The starting design was a 63-residue minibinder whose two helices lay against a mostly helical, largely hydrophobic surface of the protein GrpE, from Bacteria candidate phyla. All structures and binding outcomes described here were computed, and none was measured in an experiment.

Target sequence: MTNTQDNTNTQDNTDIPDNTDNTEEKITEETQEVLELTDIEKLEEENKNLNDKLLRTTADIQNMKRRAIEERITARFDGAKNLLTPMVKTIDDLHRAFTHIPEDLQENKFIKSLQSIEESLTKTLVEQGVEFFGEVTEAFDANLHDSMMMDPNTEKNIIAQVFEKGVMLKGKVVRHAKVSVGSK

Starting binder sequence: MKRIRELYAEAKALLAQYRQFLKDYPKEEDEDDPAVVAEQTSIVQQMRAVLTEMADELFKLMQ

Modelled complex:
């Protein structure tokens, strides 16, 4: 790369006589030009390397920003999931409590009022993007359902019973449905 | 999170009172007894308040 010394005022010419001034000026002038071109080439290479590093660093920052956004979305979902879980368990407990109402209580005002409150909560959750899933006769999907037992009287991979509905919030699974799955 | 666990515990306690009503019903109570009606109304209002507050906690987080 560099074929000259750092000092353009070299006194050591190939000619030994005291005429070093003429030879020195000529060699010094050529050495100065080569040093200037060499310095320019070094600066251009450093500039390119810095630009490449800048581009790489900029890309890294954008990737970090995307990951930070994804982490915030995940954290907000996890928080909502933790709040939604006890709400849904409360709905499940209410539904279970309403399953075996004696016939002479089917029109009881107290029971009807509790049912109305549960229905209102469920409607509000659905309006906010909560979805309940898991139905008898649907195909089993391990991303949505947990198989608690097999049912030998139901077609293979078909949901036979639903013990607990699955829940989604805005398209993301909050809890799996708990089902039995056909084995034959 | 602390508040939602308290609300869940309150809802479970109210459901226990409802289940006790179902166990006791065949034996005795007059549906029109003012004390019975007042107790039932109180349970309904408390359950509504608990469930409304649970929903509010979720909506604060989603906003």
């Amino acid at each position: 790369m560099t074929n000259t010394q750092d000092n353009t005022n070299t006194q050591d010419n190939t000619d030994i006589p005291d005429n070093t001034d003429n030879t020195e000026e000529k060699i010094t002038e050529e050495t100065q030009e080569v040093l200037e071109l060499t310095d320019i080439e070094k600066l251009e290479e450093e500039n390119k390397n810095l630009n490449d590093k800048l581009l790489r660093t900029t890309a890294d920052i954008q990737n970090m920003k995307r990951r930070a956004i994804e982490e915030r979305i995940t954290a907000r979902f996890d928080g909502a999931k933790n709040l939604l879980t006890p709400m849904v368990k409360t709905i499940d407990d209410l539904h279970r409590a309403f399953t075996h109402i004696p016939e002479d209580l089917q029109e009881n005002k107290f029971i009807k009022s509790l049912q109305s409150i549960e229905e209102s909560l469920t409607k509000t959750l659905v309006e906010q993007g909560v979805e309940f899933f898991g139905e008898v006769t649907e195909a089993f999907d391990a991303n949505l359902h947990d198989s608690m037992m097999m049912d030998p009287n139901t077609e293979k991979n078909i949901i036979a019973q639903v013990f607990e509905k699955g829940v989604m919030l805005k398209g993301k699974v909050v809890r799996h449905a708990k089902v039995s799955v056909g084995s034959k | 999170m602390k508040r939602i666990r308290e609300l869940y515990a309150e809802a479970k306690a109210l459901l226990a009172q409802y289940r006790q009503f179902l166990k006791d019903y065949p034996k005795e109570e007059d549906e029109d007894d003012p004390a019975v009606v007042a107790e039932q109304t109180s349970i309904v209002q408390q359950m509504r308040a608990v469930l409304t507050e649970m929903a509010d906690e979720l909506f604060k987080l989603m906003q």

Residues numbered up to 63 below belong to the binder, and higher numbers belong to the target. Along the binder's first helix, I4 sat on target L83 and P86, L15 on D93 and L94, and Y18 among A97, F98, F110, I111 and L114. Binder F21 touched F110 and I111, and Y25, in the loop beyond, reached L105. The second helix ran back the other way, from Q40, I43 and V44 around target F110 to L58 and L61 beside target A80. This design was the first template, meaning the best design so far, from which each variant was made.

With the template as the baseline, M1H/I43F lowered predicted affinity for the target. Binder M1 had rested on target N82, and I43, in the second helix, on F110. The variant had no reliably modelled pose, so its contacts could not be read. A more polar first residue or a bulky ring crowding F110 could each have been responsible.

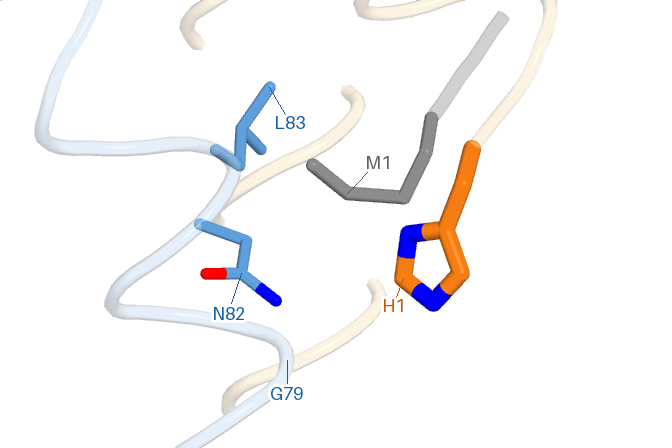
The M1H edit beside target G79, N82 and L83, with the old side chain in gray, the new one in orange and target residues in blue. The close-ups each come from a single predicted structure, whose polar contacts are dashed; the text follows the consensus of the predictions, so the two can differ.

Q40N pushed predicted binding downward. In the template, this second-helix glutamine lay against the ring of target F110. Asparagine keeps the amide but is shorter by a methylene, so reach may have mattered, although the variant's placement was too uncertain to show it.

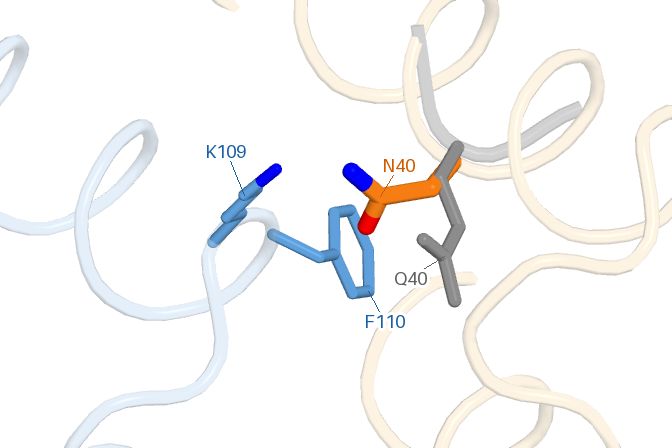
The Q40N variant laid onto the template's pose, near target K109 and F110.

When L58N was applied, contact with the target was expected to weaken. Binder L58, late in the second helix, had packed against target A80 and M87. No dependable pose emerged for the variant, but an amide among such nonpolar side chains would probably give up water without finding hydrogen-bond partners in return.

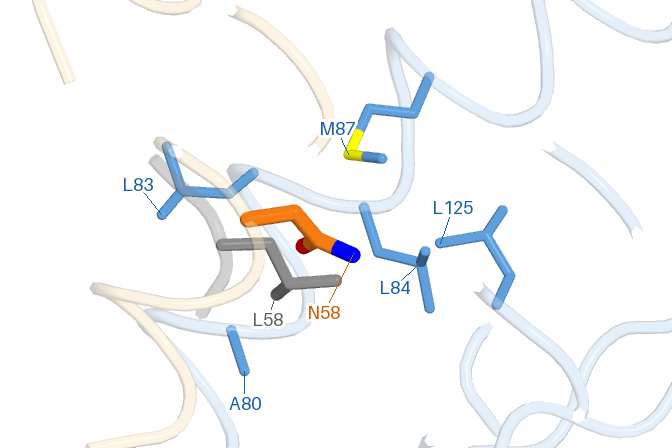
The L58N variant laid onto the template's pose, with target A80, L83, L84, M87 and L125.

Following I4M/Y18F, predicted affinity increased greatly, and this variant became the template. Near the start of the first helix, M4 kept the isoleucine's contacts with target L83 and P86 and also reached M87. Farther along, F18 kept the same neighbors as the tyrosine, including target F98, F110 and L114, while removing a hydroxyl from a hydrophobic pocket. Elsewhere, binder F21 gained target L105, and Y25 settled against P102 and hydrogen-bonded to D104. Longer reach at position 4 and a less polar ring at position 18 were both plausible contributors, and this variant alone could not separate them.

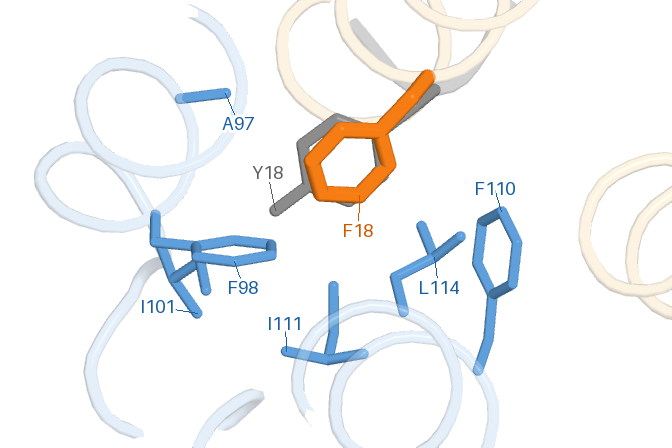
The Y18F edit among target A97, F98, I101, F110, I111 and L114.

A11V/F21Q was a probable impairment to modelled binding. In the first helix, V11 packed against target T90, which alanine had only grazed, while Q21 kept F110 but lost the phenylalanine's contact with L105. Binder Y25 also left P102 and D104 and formed a hydrogen bond to N108. The ring at position 21 may have helped seat the binder against this target loop, though the valine could have shared in the loss.

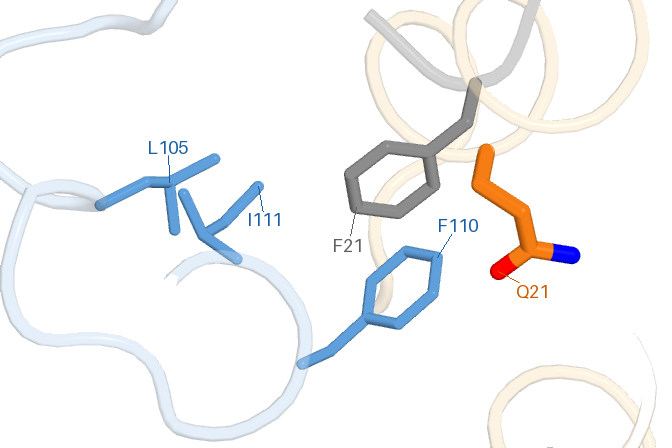
The F21Q edit with target L105, F110 and I111.

Predicted engagement of the target by the Q40D/R48K variant waned sharply. In the second helix, Q40 had leaned on target F110 and R48 on I117, and the variant could not be placed with confidence. Long polar side chains can pack through their methylene groups, and aspartate offers less of that surface while bringing a negative charge near the aromatic ring. Lysine preserved the charge at position 48 but changed the shape, so neither edit could be blamed alone.

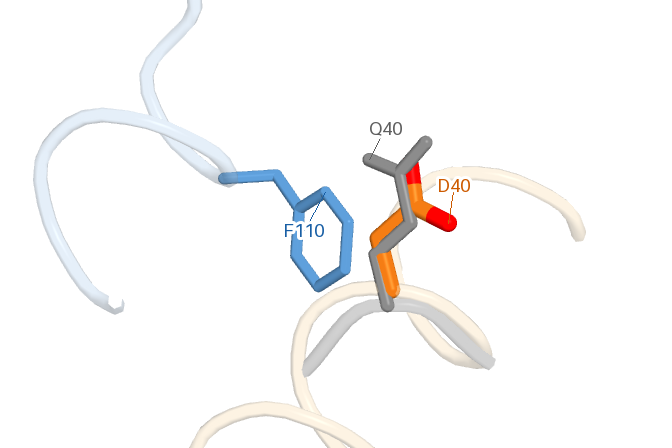
The Q40D edit next to target F110.

Q40N, now made on the I4M/Y18F template, pushed computed binding steeply downward. This time there was a pose to inspect, and N40 still touched target F110. However, binder F18 lost A97 and F98, while Y8 moved from P86 toward T90 and D93. One reading was that the shorter side chain kept its contact only through a shift of the binder that disturbed the first helix.

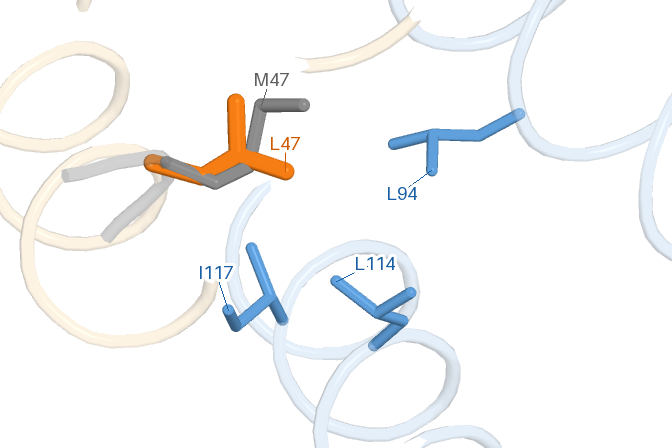
The M47L edit with target L94, L114 and I117.

Correction of order: the variant shown with M47L came before that second Q40N, and both were made on the same template. Against that baseline, M47L/F59Y lowered predicted affinity. In the second helix, L47 touched target I117 where methionine had touched L114, and Y59 only brushed Q128, against which phenylalanine had packed. Binder L15 also lost D93. New backbone hydrogen bonds from binder M62 and Q63 to target R76 apparently did not make up for the altered packing, and the share of each edit remained unknown.

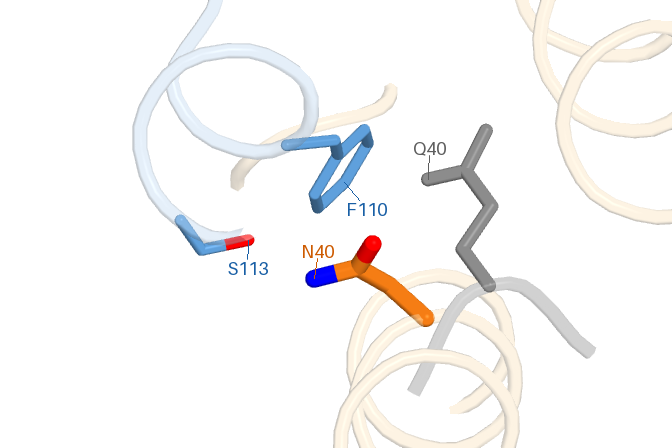
The Q40N edit with target F110 and S113.

When F21I/E57A was applied, binding was predicted to weaken greatly. Binder I21 made no lasting contact with the target, where phenylalanine had spanned L105 and F110. Position 57, in the second helix, only skimmed target L83 both before and after. Binder F18 again lost A97 and F98, and Y25 lost P102. The contacts suggested that the short, branched isoleucine could not replace the ring, although an effect of removing the glutamate was not excluded.

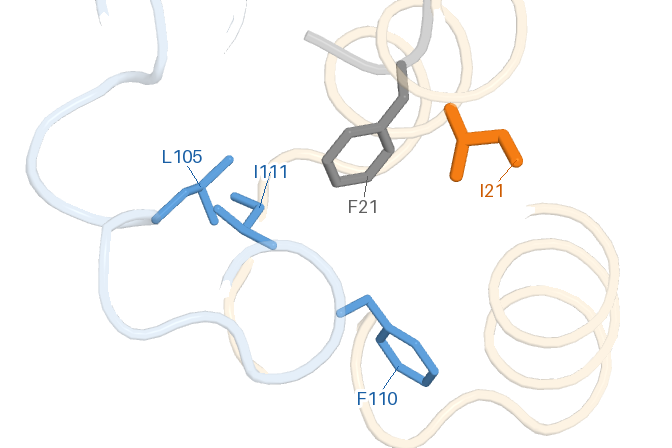
The F21I edit near target L105, F110 and I111.

Following M4I/K12R, computed affinity decreased greatly relative to the template. Restoring isoleucine at position 4 kept target L83 but gave up P86 and M87. Position 12, also in the first helix, had no stable target contact as either lysine or arginine. The loss of methionine's reach was therefore the likelier cause, though the two edits were not separated.

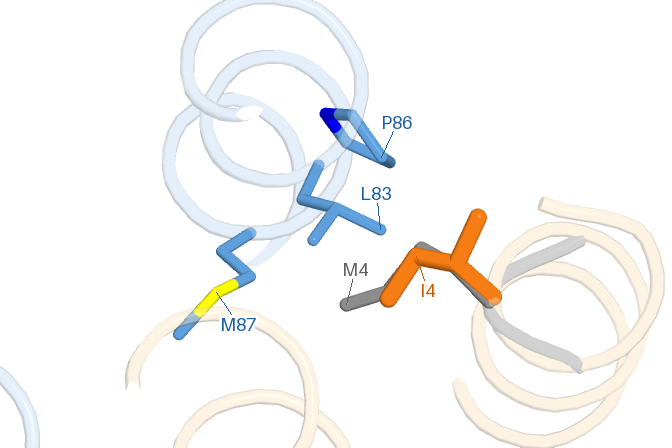
The M4I edit with target L83, P86 and M87.

L15Y/F21Y was a probable large impairment to modelled binding. In the middle of the first helix, Y15 hydrogen-bonded to the backbone of target D93 and packed against D93 and A97, but lost the leucine's contact with L94. Y21 kept F110 and lost L105, and binder Y25 again traded P102 and D104 for N108. Both edits brought hydroxyls to largely nonpolar sites, and the new hydrogen bonds seemed a poor exchange for the packing lost.

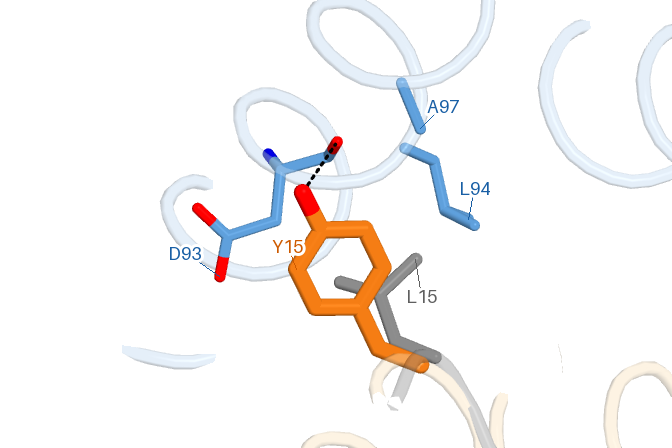
The L15Y edit beside target D93, L94 and A97.

Predicted engagement of the target by the M1W variant waned. At the binder's N terminus, tryptophan touched target N82 and L83 just as methionine had, so the larger side chain found no new partner. At the far end of the interface, binder F21 lost L105. The local contacts did not explain the result.

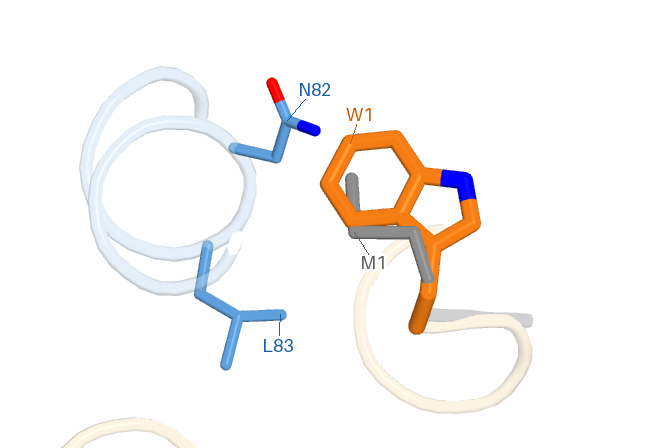
The M1W edit next to target N82 and L83.

With the template as the baseline, L61V raised predicted affinity, and it was carried forward along with I4M/Y18F. Near the end of the second helix, valine met the same target residues as leucine, namely G79, A80 and L83. Glycine and alanine let a neighboring helix approach closely, so a smaller side chain may have fitted more comfortably. The unchanged contacts could not confirm that inference.

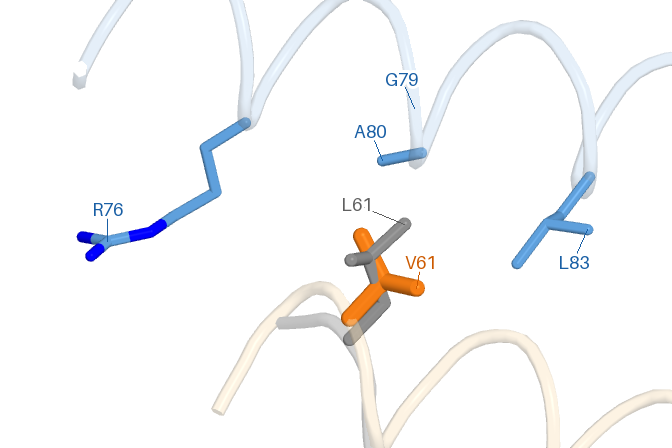
The L61V edit with target R76, G79, A80 and L83.

M4L pushed predicted binding far downward from the new template. Leucine kept target L83 and P86 but no longer reached M87. Because this edit came alone, it showed the importance of position 4 more directly than the paired edits had. Leucine and methionine are both hydrophobic and similar in size, so the advantage probably lay in methionine's long, unbranched shape.

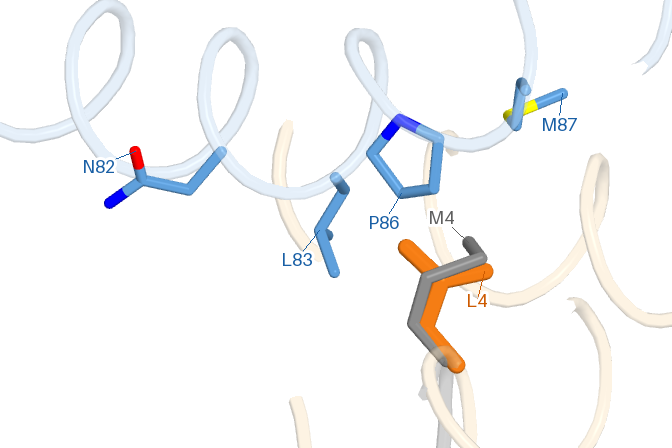
The M4L edit among target N82, L83, P86 and M87.

When L22K was applied, binding was expected to persist about unchanged, and the template was kept. Late in the first helix, L22 had only lightly touched target A97, I101, P102, L105 and I111. Lysine instead donated hydrogen bonds to the backbone of A97 and T99. At this peripheral site, those bonds may have roughly balanced the lost hydrophobic contact and the cost of drawing a charge partly out of water.

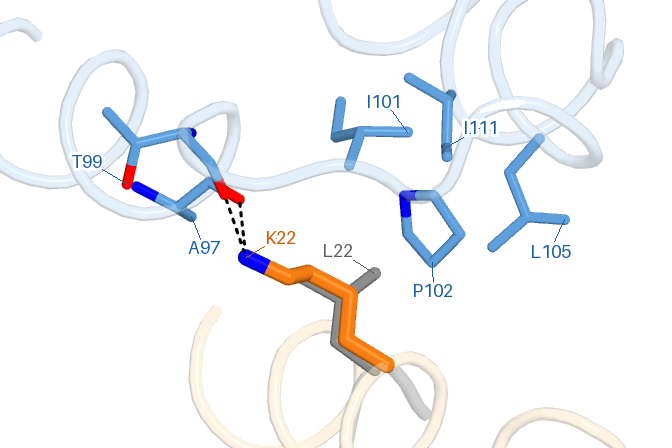
The L22K edit with target A97, T99, I101, P102, L105 and I111.

Following F21K, predicted affinity for the target decreased. The phenylalanine had packed against target L105, F110 and I111, whereas lysine merely grazed F110. Binder Y25 once more left P102 and D104 for N108. This single edit supported what the variants carrying glutamine, isoleucine and tyrosine had suggested, that an unsubstituted aromatic ring suited this patch and helped position the adjoining binder loop.

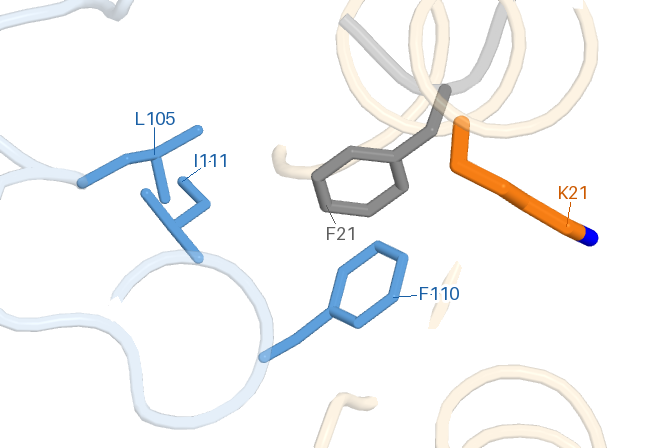
The F21K edit beside target L105, F110 and I111.

Y8R/V44I was a probable wash for computed binding, and neither edit was retained. In the first helix, R8 kept the tyrosine's contacts with target P86 and K89, adding a hydrogen bond to T90 and a salt bridge with D93. In the second, I44 kept F110, S113 and L114 and added I117. Meanwhile, binder F21 lost L105 and Y25 lost P102. Those losses may have offset the gains, especially as salt bridges exposed to water often contribute little.

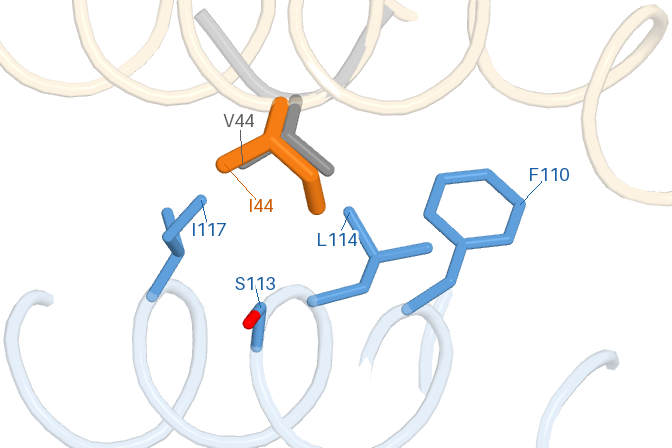
The V44I edit with target F110, S113, L114 and I117.

Modelled engagement of the target by the F18M/L51F variant waned. M18 kept target F110 and L114 but lost A97, F98 and I111. In the second helix, F51 added T90 and L94 to the leucine's contacts with I117 and L121. Binder L22 gained packing nearby, but F21 lost L105, and Y25 lost P102 and its hydrogen bond to D104. Methionine may have underfilled the pocket, or the larger residue at position 51 may have shifted the binder.

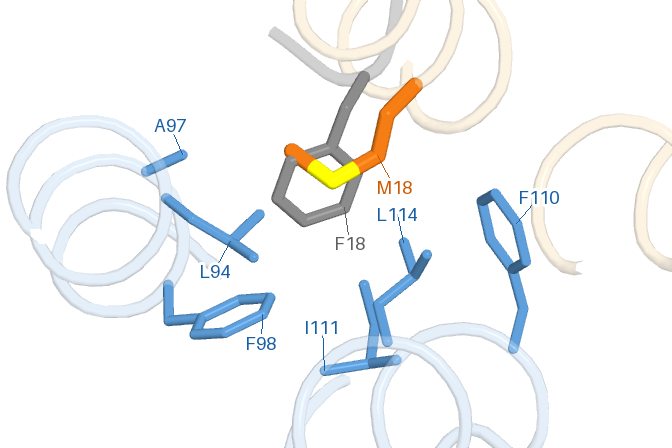
The F18M edit among target L94, A97, F98, F110, I111 and L114.

The best design overall was I4M/Y18F/L61V, which was predicted to bind far better than the starting design and had a confidently modelled interface.

Final binder sequence: MKRMRELYAEAKALLAQFRQFLKDYPKEEDEDDPAVVAEQTSIVQQMRAVLTEMADELFKVMQ

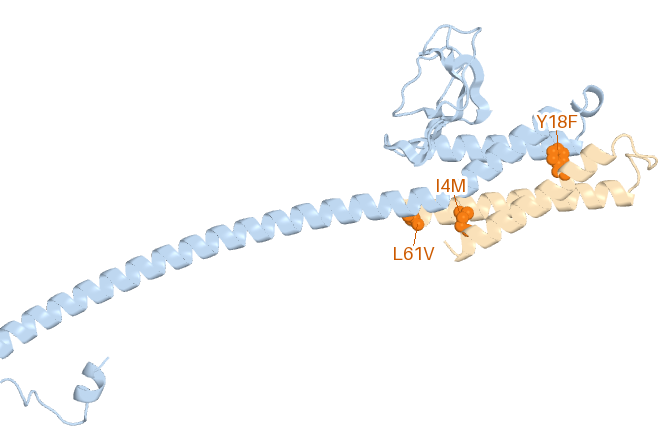
The whole final complex, with the target in pale blue, the binder in pale orange and the side chains from I4M/Y18F/L61V as orange spheres.

The predictions favored a binder with closely fitted hydrophobic side chains at both ends of the site. At one end, they preferred methionine at position 4, reaching across target L83, P86 and M87, and a compact valine at 61 against G79 and A80, with leucine retained at 58. At the other, they favored phenylalanines at 18 and 21 around target F110 and I111, with Y25 lying against P102 and D104, and the full length of glutamine at 40 beside F110. Binder L15, M47 and L51 supplied nonpolar packing in between, although these positions were changed only in paired edits.

The predictions disfavored branched side chains at position 4, shorter ones at 40, polar replacements at 21 or 58, and tryptophan at 1. Positions 8, 22 and 44 tolerated the changes tried without a predicted gain. Added hydrogen bonds or a salt bridge gave no expected advantage when the binder's aromatic residues lost their packing against the target.